Antibody Fv design against a Mesorhizobium shikimate kinase

An aspartate on an acid-rich helix marked this site on shikimate kinase from an unclassified Mesorhizobium. Beside it lay hydrophobic side chains from the helix, neighbouring strands and loops. All structures, and all judgments of whether binding rose, fell or held, were computed rather than measured.

Target, possibly one domain of the enzyme: MDEKPAKAPTGAPGRVPPAIVVMGVAGCGKSAVGTALAAALGALFIEGDKLHPPENVARMASGQPLTDQLREGWLDAIGERIALSAAQGQGVVAACSALK

Starting Fv: VH: EVQLQESGPSLVKPSQTLSLTCSVTGDSVAKRSWSWIRKFPGNKLEYMGYIFDTGDTYYHPSLKSRISITRDTSKNQYYLQLNSVTTEDTATYYCARFNMSYWGQGTSVTVSS VL: DIVLTQSPATLSVTPGDSVSLSCRASQSVSIMLHWYQQKSHESPRLLIKYAGIRMSGIPSRFSGSGSGTDFTLSINSVETEDFGMYFCQQSLSALPTFGGGTKLEIK

Predicted structure:
């Protein structure tokens, strides 16, 4: 899924935009914390769990744990979104499950 | 299989422009994000910048006045241009895919009179 | 910039020893921390991504742990081919940064 971030107000001139990853198990409130933190910082919120490719979603729905390779691909997608947002001058908060 | 290969001059004079090419096989330059990294004498690694699949770029703040990363998708290549080089730009230069699993072999560049 | 401090700068061991290499970040990088090996005249080789994901083809004697600011690369029973430089790298910020490296050398 390819969701483009909305352009938000830029931070202070000459500062690196903040990048924060909020980790936790599913259902721990990381998305609520992440959303609130993003709002407080004027940053984009990225729901990392929504960046799973369809095959990862299907595997988790069937009760099978993700392999390291499948998690790597998912984390790469999150990392690329963070990097692109920063390149556009936009801070970012990403929520990311600590599933294994 | 994805392979990256750097090419360009091994010697550049101070104040000149360093121009390097990364040739990519086994993957599409247009569909991925790509980076340039360099290693100085003394084993210090520096991420110079990258070009996203969108064509947007991002550069190390200390380099952005003199660096350019571009691509030619028809040749499946991307490029580094570094203007106004000094001896402090002497390094081994690497191209690499954004996910860092694939690196070129590196090309040694000396900046000297 | 996020500064990564690696320690020790040099680690002298004999084959068969088990070692731990440290990387400390100046601010939290969550799990966005990666480890590379670089031998003389070679490109960096990615060993571990995202603190603990071992790359395909990397021997199981290599493992990574940590999150936030403190990270460790462990090598159980060092082999002669393991000597070389080890770098950590963070990818949380817009511009990734590398640590200064740890040289693993034969005692």

H: and L: mark the antibody's heavy and light chains, each numbered sequentially; unprefixed residues belong to the target. At the start, that aspartate, D76, formed a salt bridge with framework residue L:K49, as did E72, while H:S33 hydrogen-bonded to E80. Each candidate was built on the running best and compared with it.

1. H:N99Y replaced a CDR-H3 residue that grazed D76, and L:Y50L a CDR-L2 tyrosine that lay against L75 and D76, hydrogen-bonding to their backbone and to D76 itself. With these swaps, predicted binding appeared greatly diminished. No reliable pose emerged. Leucine cannot make the tyrosine's hydrogen bonds, though either swap could have been responsible.

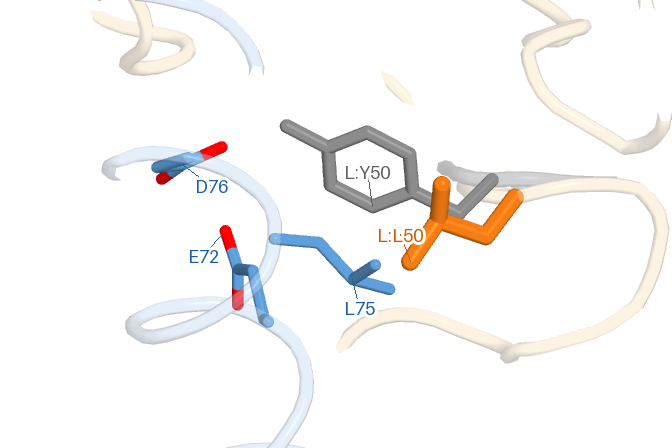
L:Y50L is overlaid on the earlier pose near E72, L75 and D76, with the old side chain gray, the new one orange and target residues blue. Throughout, dashed lines are the polar contacts of just the one model drawn; the description keeps to bonds found in a majority of the models.

2. H:D56L changed a CDR-H2 aspartate that brushed L84 and Q88; L:I31F changed a CDR-L1 residue resting on M23 and L75. The variant gave a predicted affinity gain and became the running best. H:L56 settled against Q88, and L:F31 extended its reach to V21, C96 and L99. Both plausibly buried more nonpolar surface.

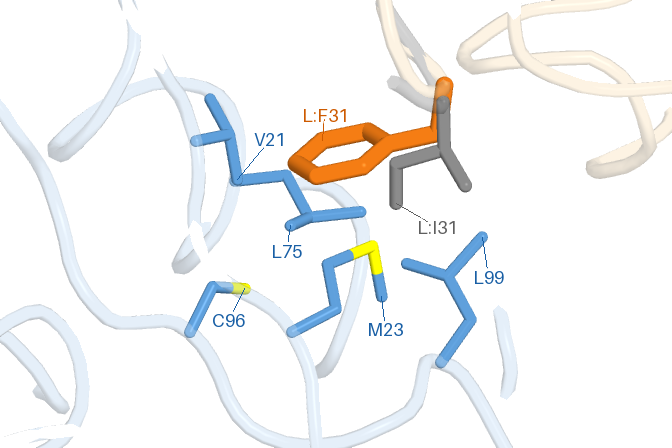
L:I31F is shown with V21, M23, L75, C96 and L99.

3. L:Y50A removed the ring bonded to L75 and D76, and L:L92M altered a CDR-L3 contact with A19. Binding dropped sharply, per the model. The pose moved, L:A50 scarcely reached L75, and L:I53 left E72. L:M92 added V21 and H:N99 bonded to D76, apparently too little to replace the tyrosine.

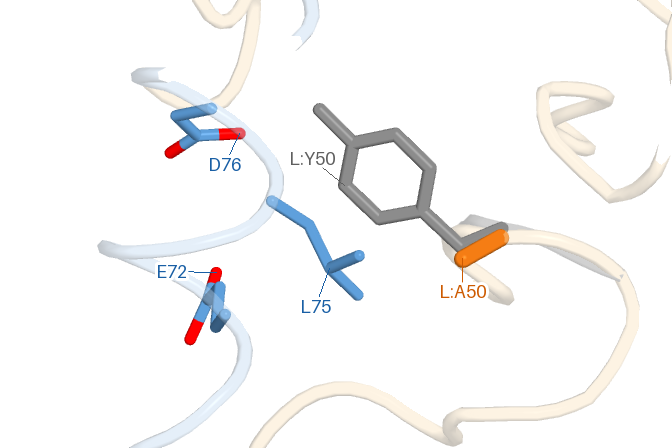
L:Y50A is shown with E72, L75 and D76.

4. H:Y58I replaced a CDR-H2 contact with A87, L:F31W the ring among V21, M23, L75, C96 and L99, and L:L92W the contact with A19; L:R54Y changed a residue with no lasting contact. Predicted affinity afterwards was much reduced, with no dependable pose. Two tryptophans may have crowded the hydrophobic patch, but the cause was not isolated.

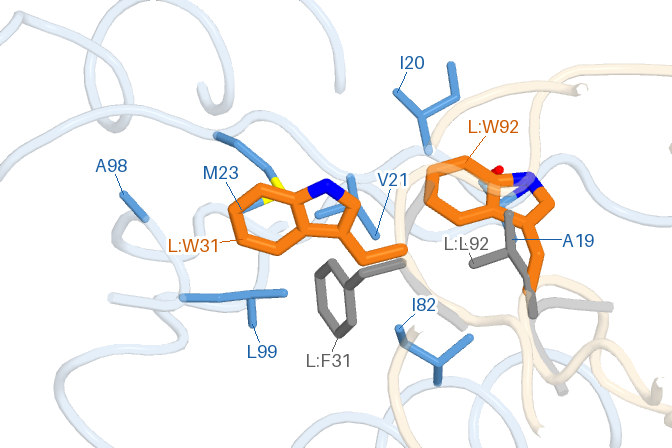
L:F31W and L:L92W are overlaid on the earlier pose near A19, V21, M23 and L99.

5. H:D53Y replaced a CDR-H2 acid close to E80, and L:M32F a CDR-L1 residue skimming G79. In their presence, modelled binding appeared enhanced, and both were kept. In a shifted pose, H:Y53 lay against E80, L:F32 took over V21 from L:F31, and H:L56 reached L84. Relief of charge repulsion probably contributed, alongside the new packing.

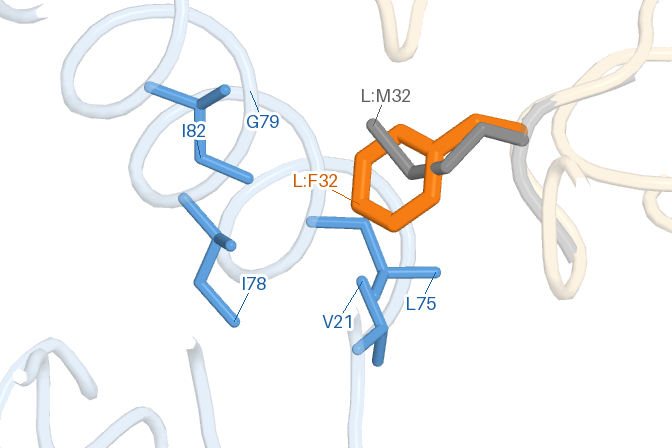
L:M32F is shown with V21, L75, I78, G79 and I82.

6. H:F52Y added a hydroxyl to the CDR-H2 ring covering A83, L84 and A87. L:Y50R replaced the tyrosine on L75 and D76, which by then also touched E72. The result was a large predicted affinity loss, without a credible pose. Arginine complements nearby acids in charge, but may not have reproduced the ring's fit; the added hydroxyl could also have interfered.

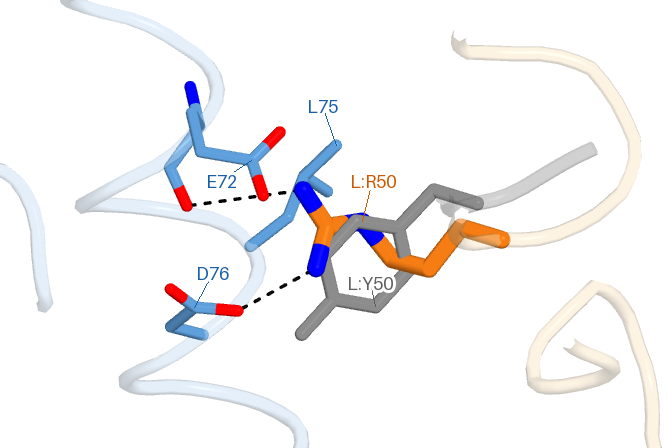
L:Y50R is shown with E72, L75 and D76.

7. In CDR-L3, L:S93D changed a residue with no steady contact and L:A94G one that grazed A86. Binding held about steady, per the model, and the running best stayed. L:D93 skimmed V16 through A19, L:G94 skimmed V16, and H:Y58 gained A86. These light-chain positions seemed too peripheral for such swaps to matter.

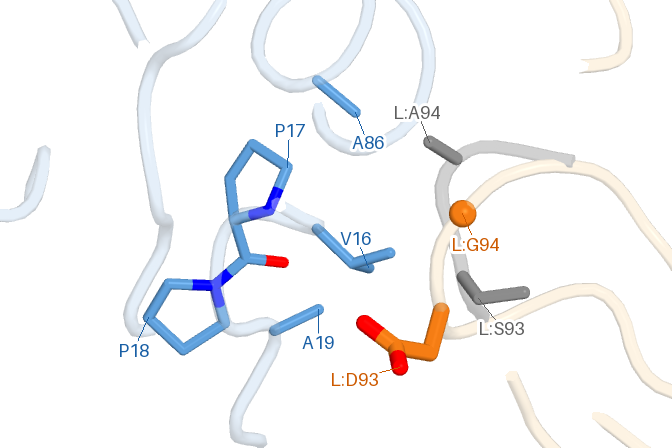
L:S93D and L:A94G are shown with V16, P17, P18, A19 and A86.

8. H:F98M replaced the CDR-H3 ring on G79, E80 and A83, and L:S30G a CDR-L1 contact with V21. In CDR-L2, L:Y50D replaced the tyrosine bonded to D76, and L:I53V shortened a contact with D68 and E72. Computed affinity was greatly reduced, and no trustworthy pose was found. Several contacting side chains shrank together, and the new aspartate probably faced repulsion from E72 and D76.

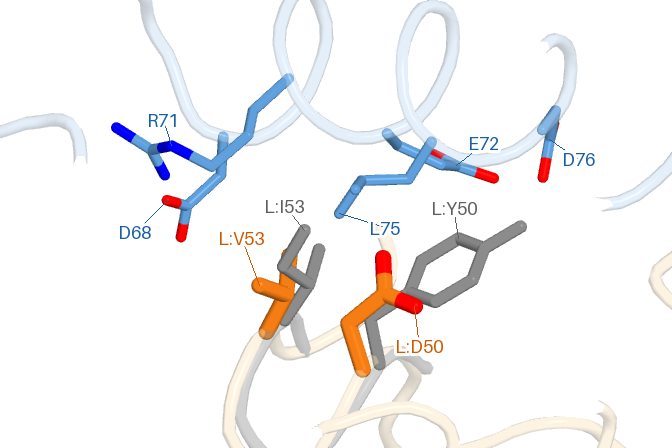
L:Y50D and L:I53V are overlaid on the earlier pose near D68, R71, E72, L75 and D76.

9. H:L56D restored the acid where leucine touched L84, A87 and Q88, while L:S30M enlarged the residue on V21. Predicted binding appeared diminished. H:D56 hydrogen-bonded to Q88 but lost A87; L:M30 added M23, while L:L92 left A19. Despite further packing by H:T54 and H:Y58, the new contacts apparently did not repay the lost nonpolar ones.

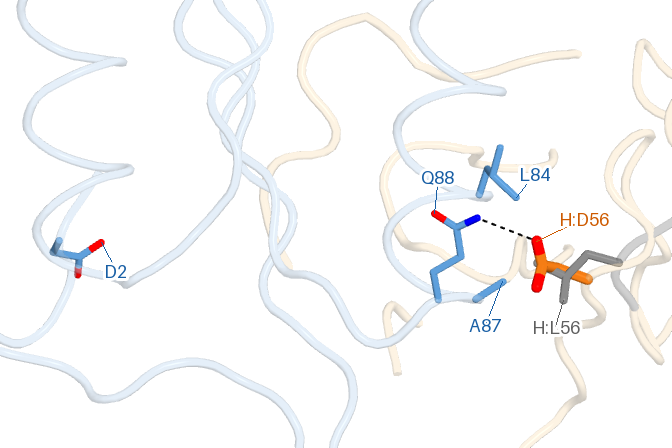
H:L56D is shown with D2, L84, A87 and Q88.

10. H:F98Y added a hydroxyl to the ring on G79, E80 and A83. L:I53F replaced the contact with D68 and E72, L:M55R a CDR-L2 methionine on E72, and L:A94G the alanine grazing A86. The variant brought a predicted affinity gain and became the running best. H:Y98 hydrogen-bonded to the backbone of G79 and E80, L:F53 spread onto R71, L75 and L99, and L:R55 formed a salt bridge with E72. L:G94 brushed V16, and H:Y58 gained A86. Since L:A94G had been in a neutral candidate, the other swaps were the likelier contributors.

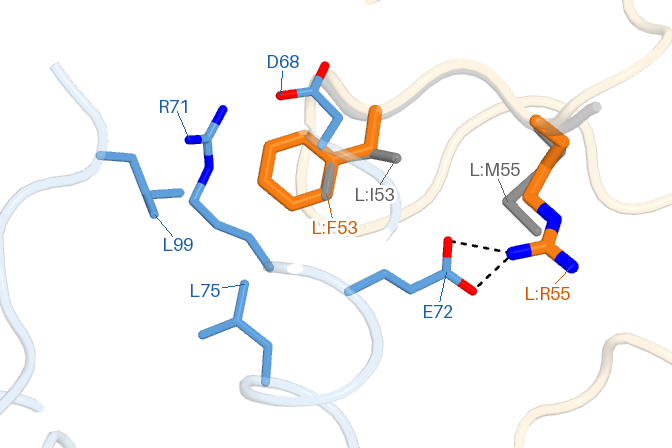
L:I53F and L:M55R are shown with D68, R71, E72, L75 and L99.

11. H:F52V shrank the residue over A83, L84 and A87, and L:F31W enlarged the ring on M23 and L99. Binding dropped, per the model. Both kept their partners, but H:Y53 left E80 and H:Y98 lost its backbone bonds. Those losses may have outweighed new contacts from H:Y50 to A83 and L:F32 to I82.

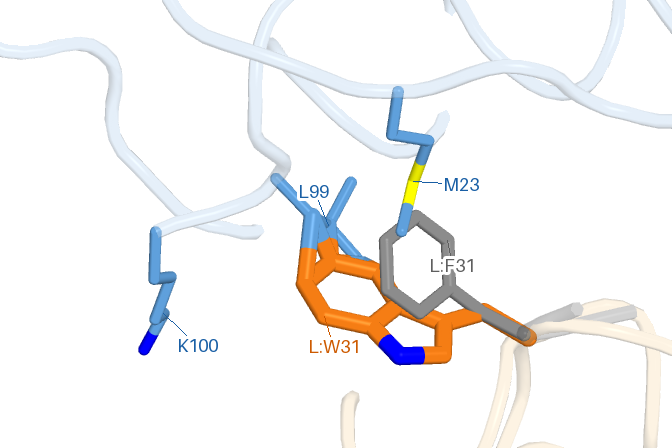
L:F31W is shown with M23, L99 and K100.

12. H:Y58I replaced the ring on A86 and A87, H:N99R the residue grazing D76, L:R55Y the salt bridge to E72, and L:G94L the glycine near V16. Predicted affinity was strongly reduced. H:I58 kept only A87, L:L94 covered A86 and A87, H:R99 lay against D76 and G79, and L:Y55 rested on E72. The added packing seemed a poor trade for the salt bridge and H:Y98's backbone bonds, which also disappeared.

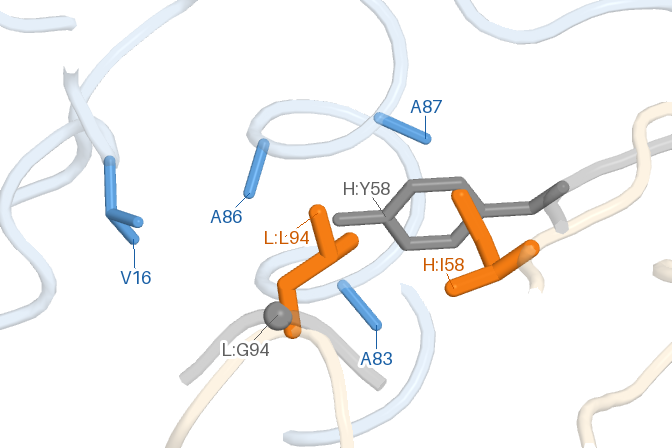
H:Y58I and L:G94L are shown with V16, A83, A86 and A87.

13. L:F31Y added a hydroxyl to the ring on M23 and L99, and L:R55K exchanged the cation paired with E72. Modelled binding appeared essentially unaffected, so neither was carried forward. L:Y31 kept the same partners and L:K55 kept the salt bridge, suggesting that the ring and the charge were what mattered.

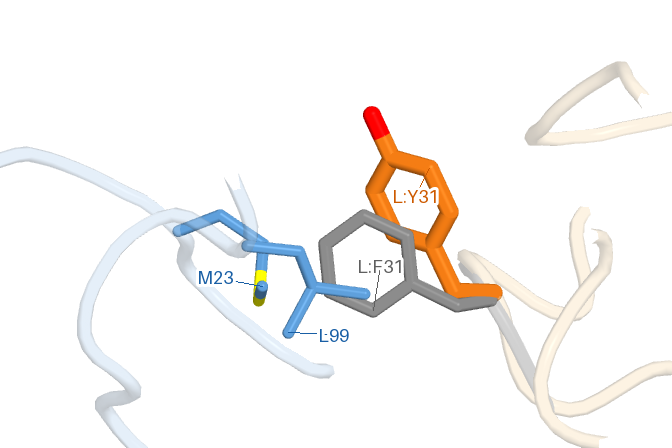
L:F31Y is shown with M23 and L99.

14. L:F53H replaced the ring spanning D68, R71, E72, L75 and L99, and L:L92F the leucine on A19 and V21. This candidate showed a predicted affinity loss. L:H53 made only glancing contacts; L:F92 added I20, but L:S30 left V21. The smaller, more polar histidine probably covered its patch less well, and a new bond from H:N99 to D76 did not compensate.

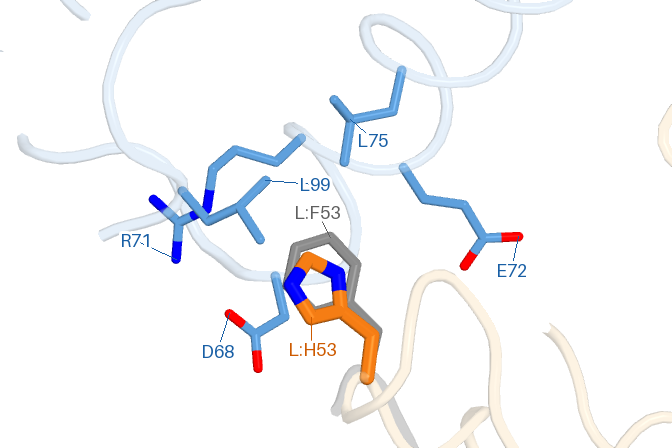
L:F53H is shown with D68, R71, E72, L75 and L99.

15. L:F53K and L:L92W replaced the same broadly packed ring and the same leucine on A19 and V21. Binding fell steeply, per the model. L:K53 formed a salt bridge with D68 but gave up the ring's packing, and L:W92 found no new partners. The pose shifted, parting H:Y58 from A86 and L:S30 from V21. Lost coverage, added bulk or both could explain the fall.

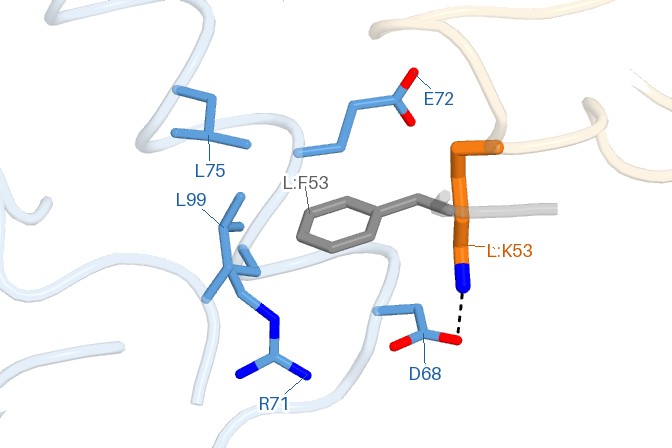
L:F53K is shown with D68, R71, E72, L75 and L99.

16. H:Y98F removed the hydroxyl from the residue bonded to the G79 and E80 backbone, and L:Y50V replaced the tyrosine on E72, L75 and D76. Expected affinity was much reduced. H:F98 packed on G79, E80 and A83, L:V50 touched only L75, and L:F53 left E72. Both swapped positions lost their hydrogen bonds, the likely cause.

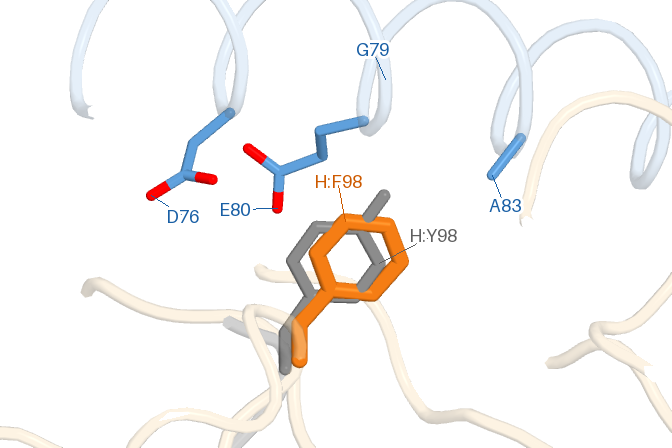
H:Y98F is shown with D76, G79, E80 and A83.

Candidate 10 was the best overall, with a confidently modelled interface and far stronger predicted binding than the start. It carried H:D53Y, H:D56L, H:F98Y, L:I31F, L:M32F, L:I53F, L:M55R and L:A94G.

Final Fv: VH: EVQLQESGPSLVKPSQTLSLTCSVTGDSVAKRSWSWIRKFPGNKLEYMGYIFYTGLTYYHPSLKSRISITRDTSKNQYYLQLNSVTTEDTATYYCARYNMSYWGQGTSVTVSS VL: DIVLTQSPATLSVTPGDSVSLSCRASQSVSFFLHWYQQKSHESPRLLIKYAGFRRSGIPSRFSGSGSGTDFTLSINSVETEDFGMYFCQQSLSGLPTFGGGTKLEIK

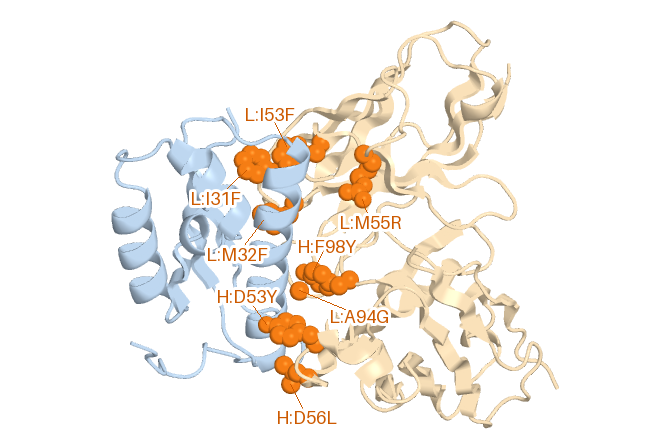
The final complex is shown with the target pale blue, the binder pale orange and side chains that differ from the start as orange spheres.

The predictions favored tyrosines that both packed on the helix and hydrogen-bonded to it: L:Y50 at L75 and D76, and H:Y98 at G79 and E80. Every candidate lacking L:Y50 fared far worse, though each carried other swaps too. Around the acids, they favored L:K49 with arginine or lysine at L:55 facing E72, and neutral H:S33 and H:Y53 beside E80.

Elsewhere they favored aromatic or nonpolar cover: L:F53 from D68 across to L75 and L99, phenylalanine or tyrosine at L:31 on M23 and L99, L:F32 and L:L92 around A19 and V21, and H:F52, H:L56 and H:Y58 over A83 to Q88. They leaned against acids at H:53, H:56 and L:50, histidine or lysine at L:53, tryptophan at L:31, bulkier residues at L:92, and shrinking H:F52 or H:Y58. Because swaps always came in groups, these single-position preferences remain inferences.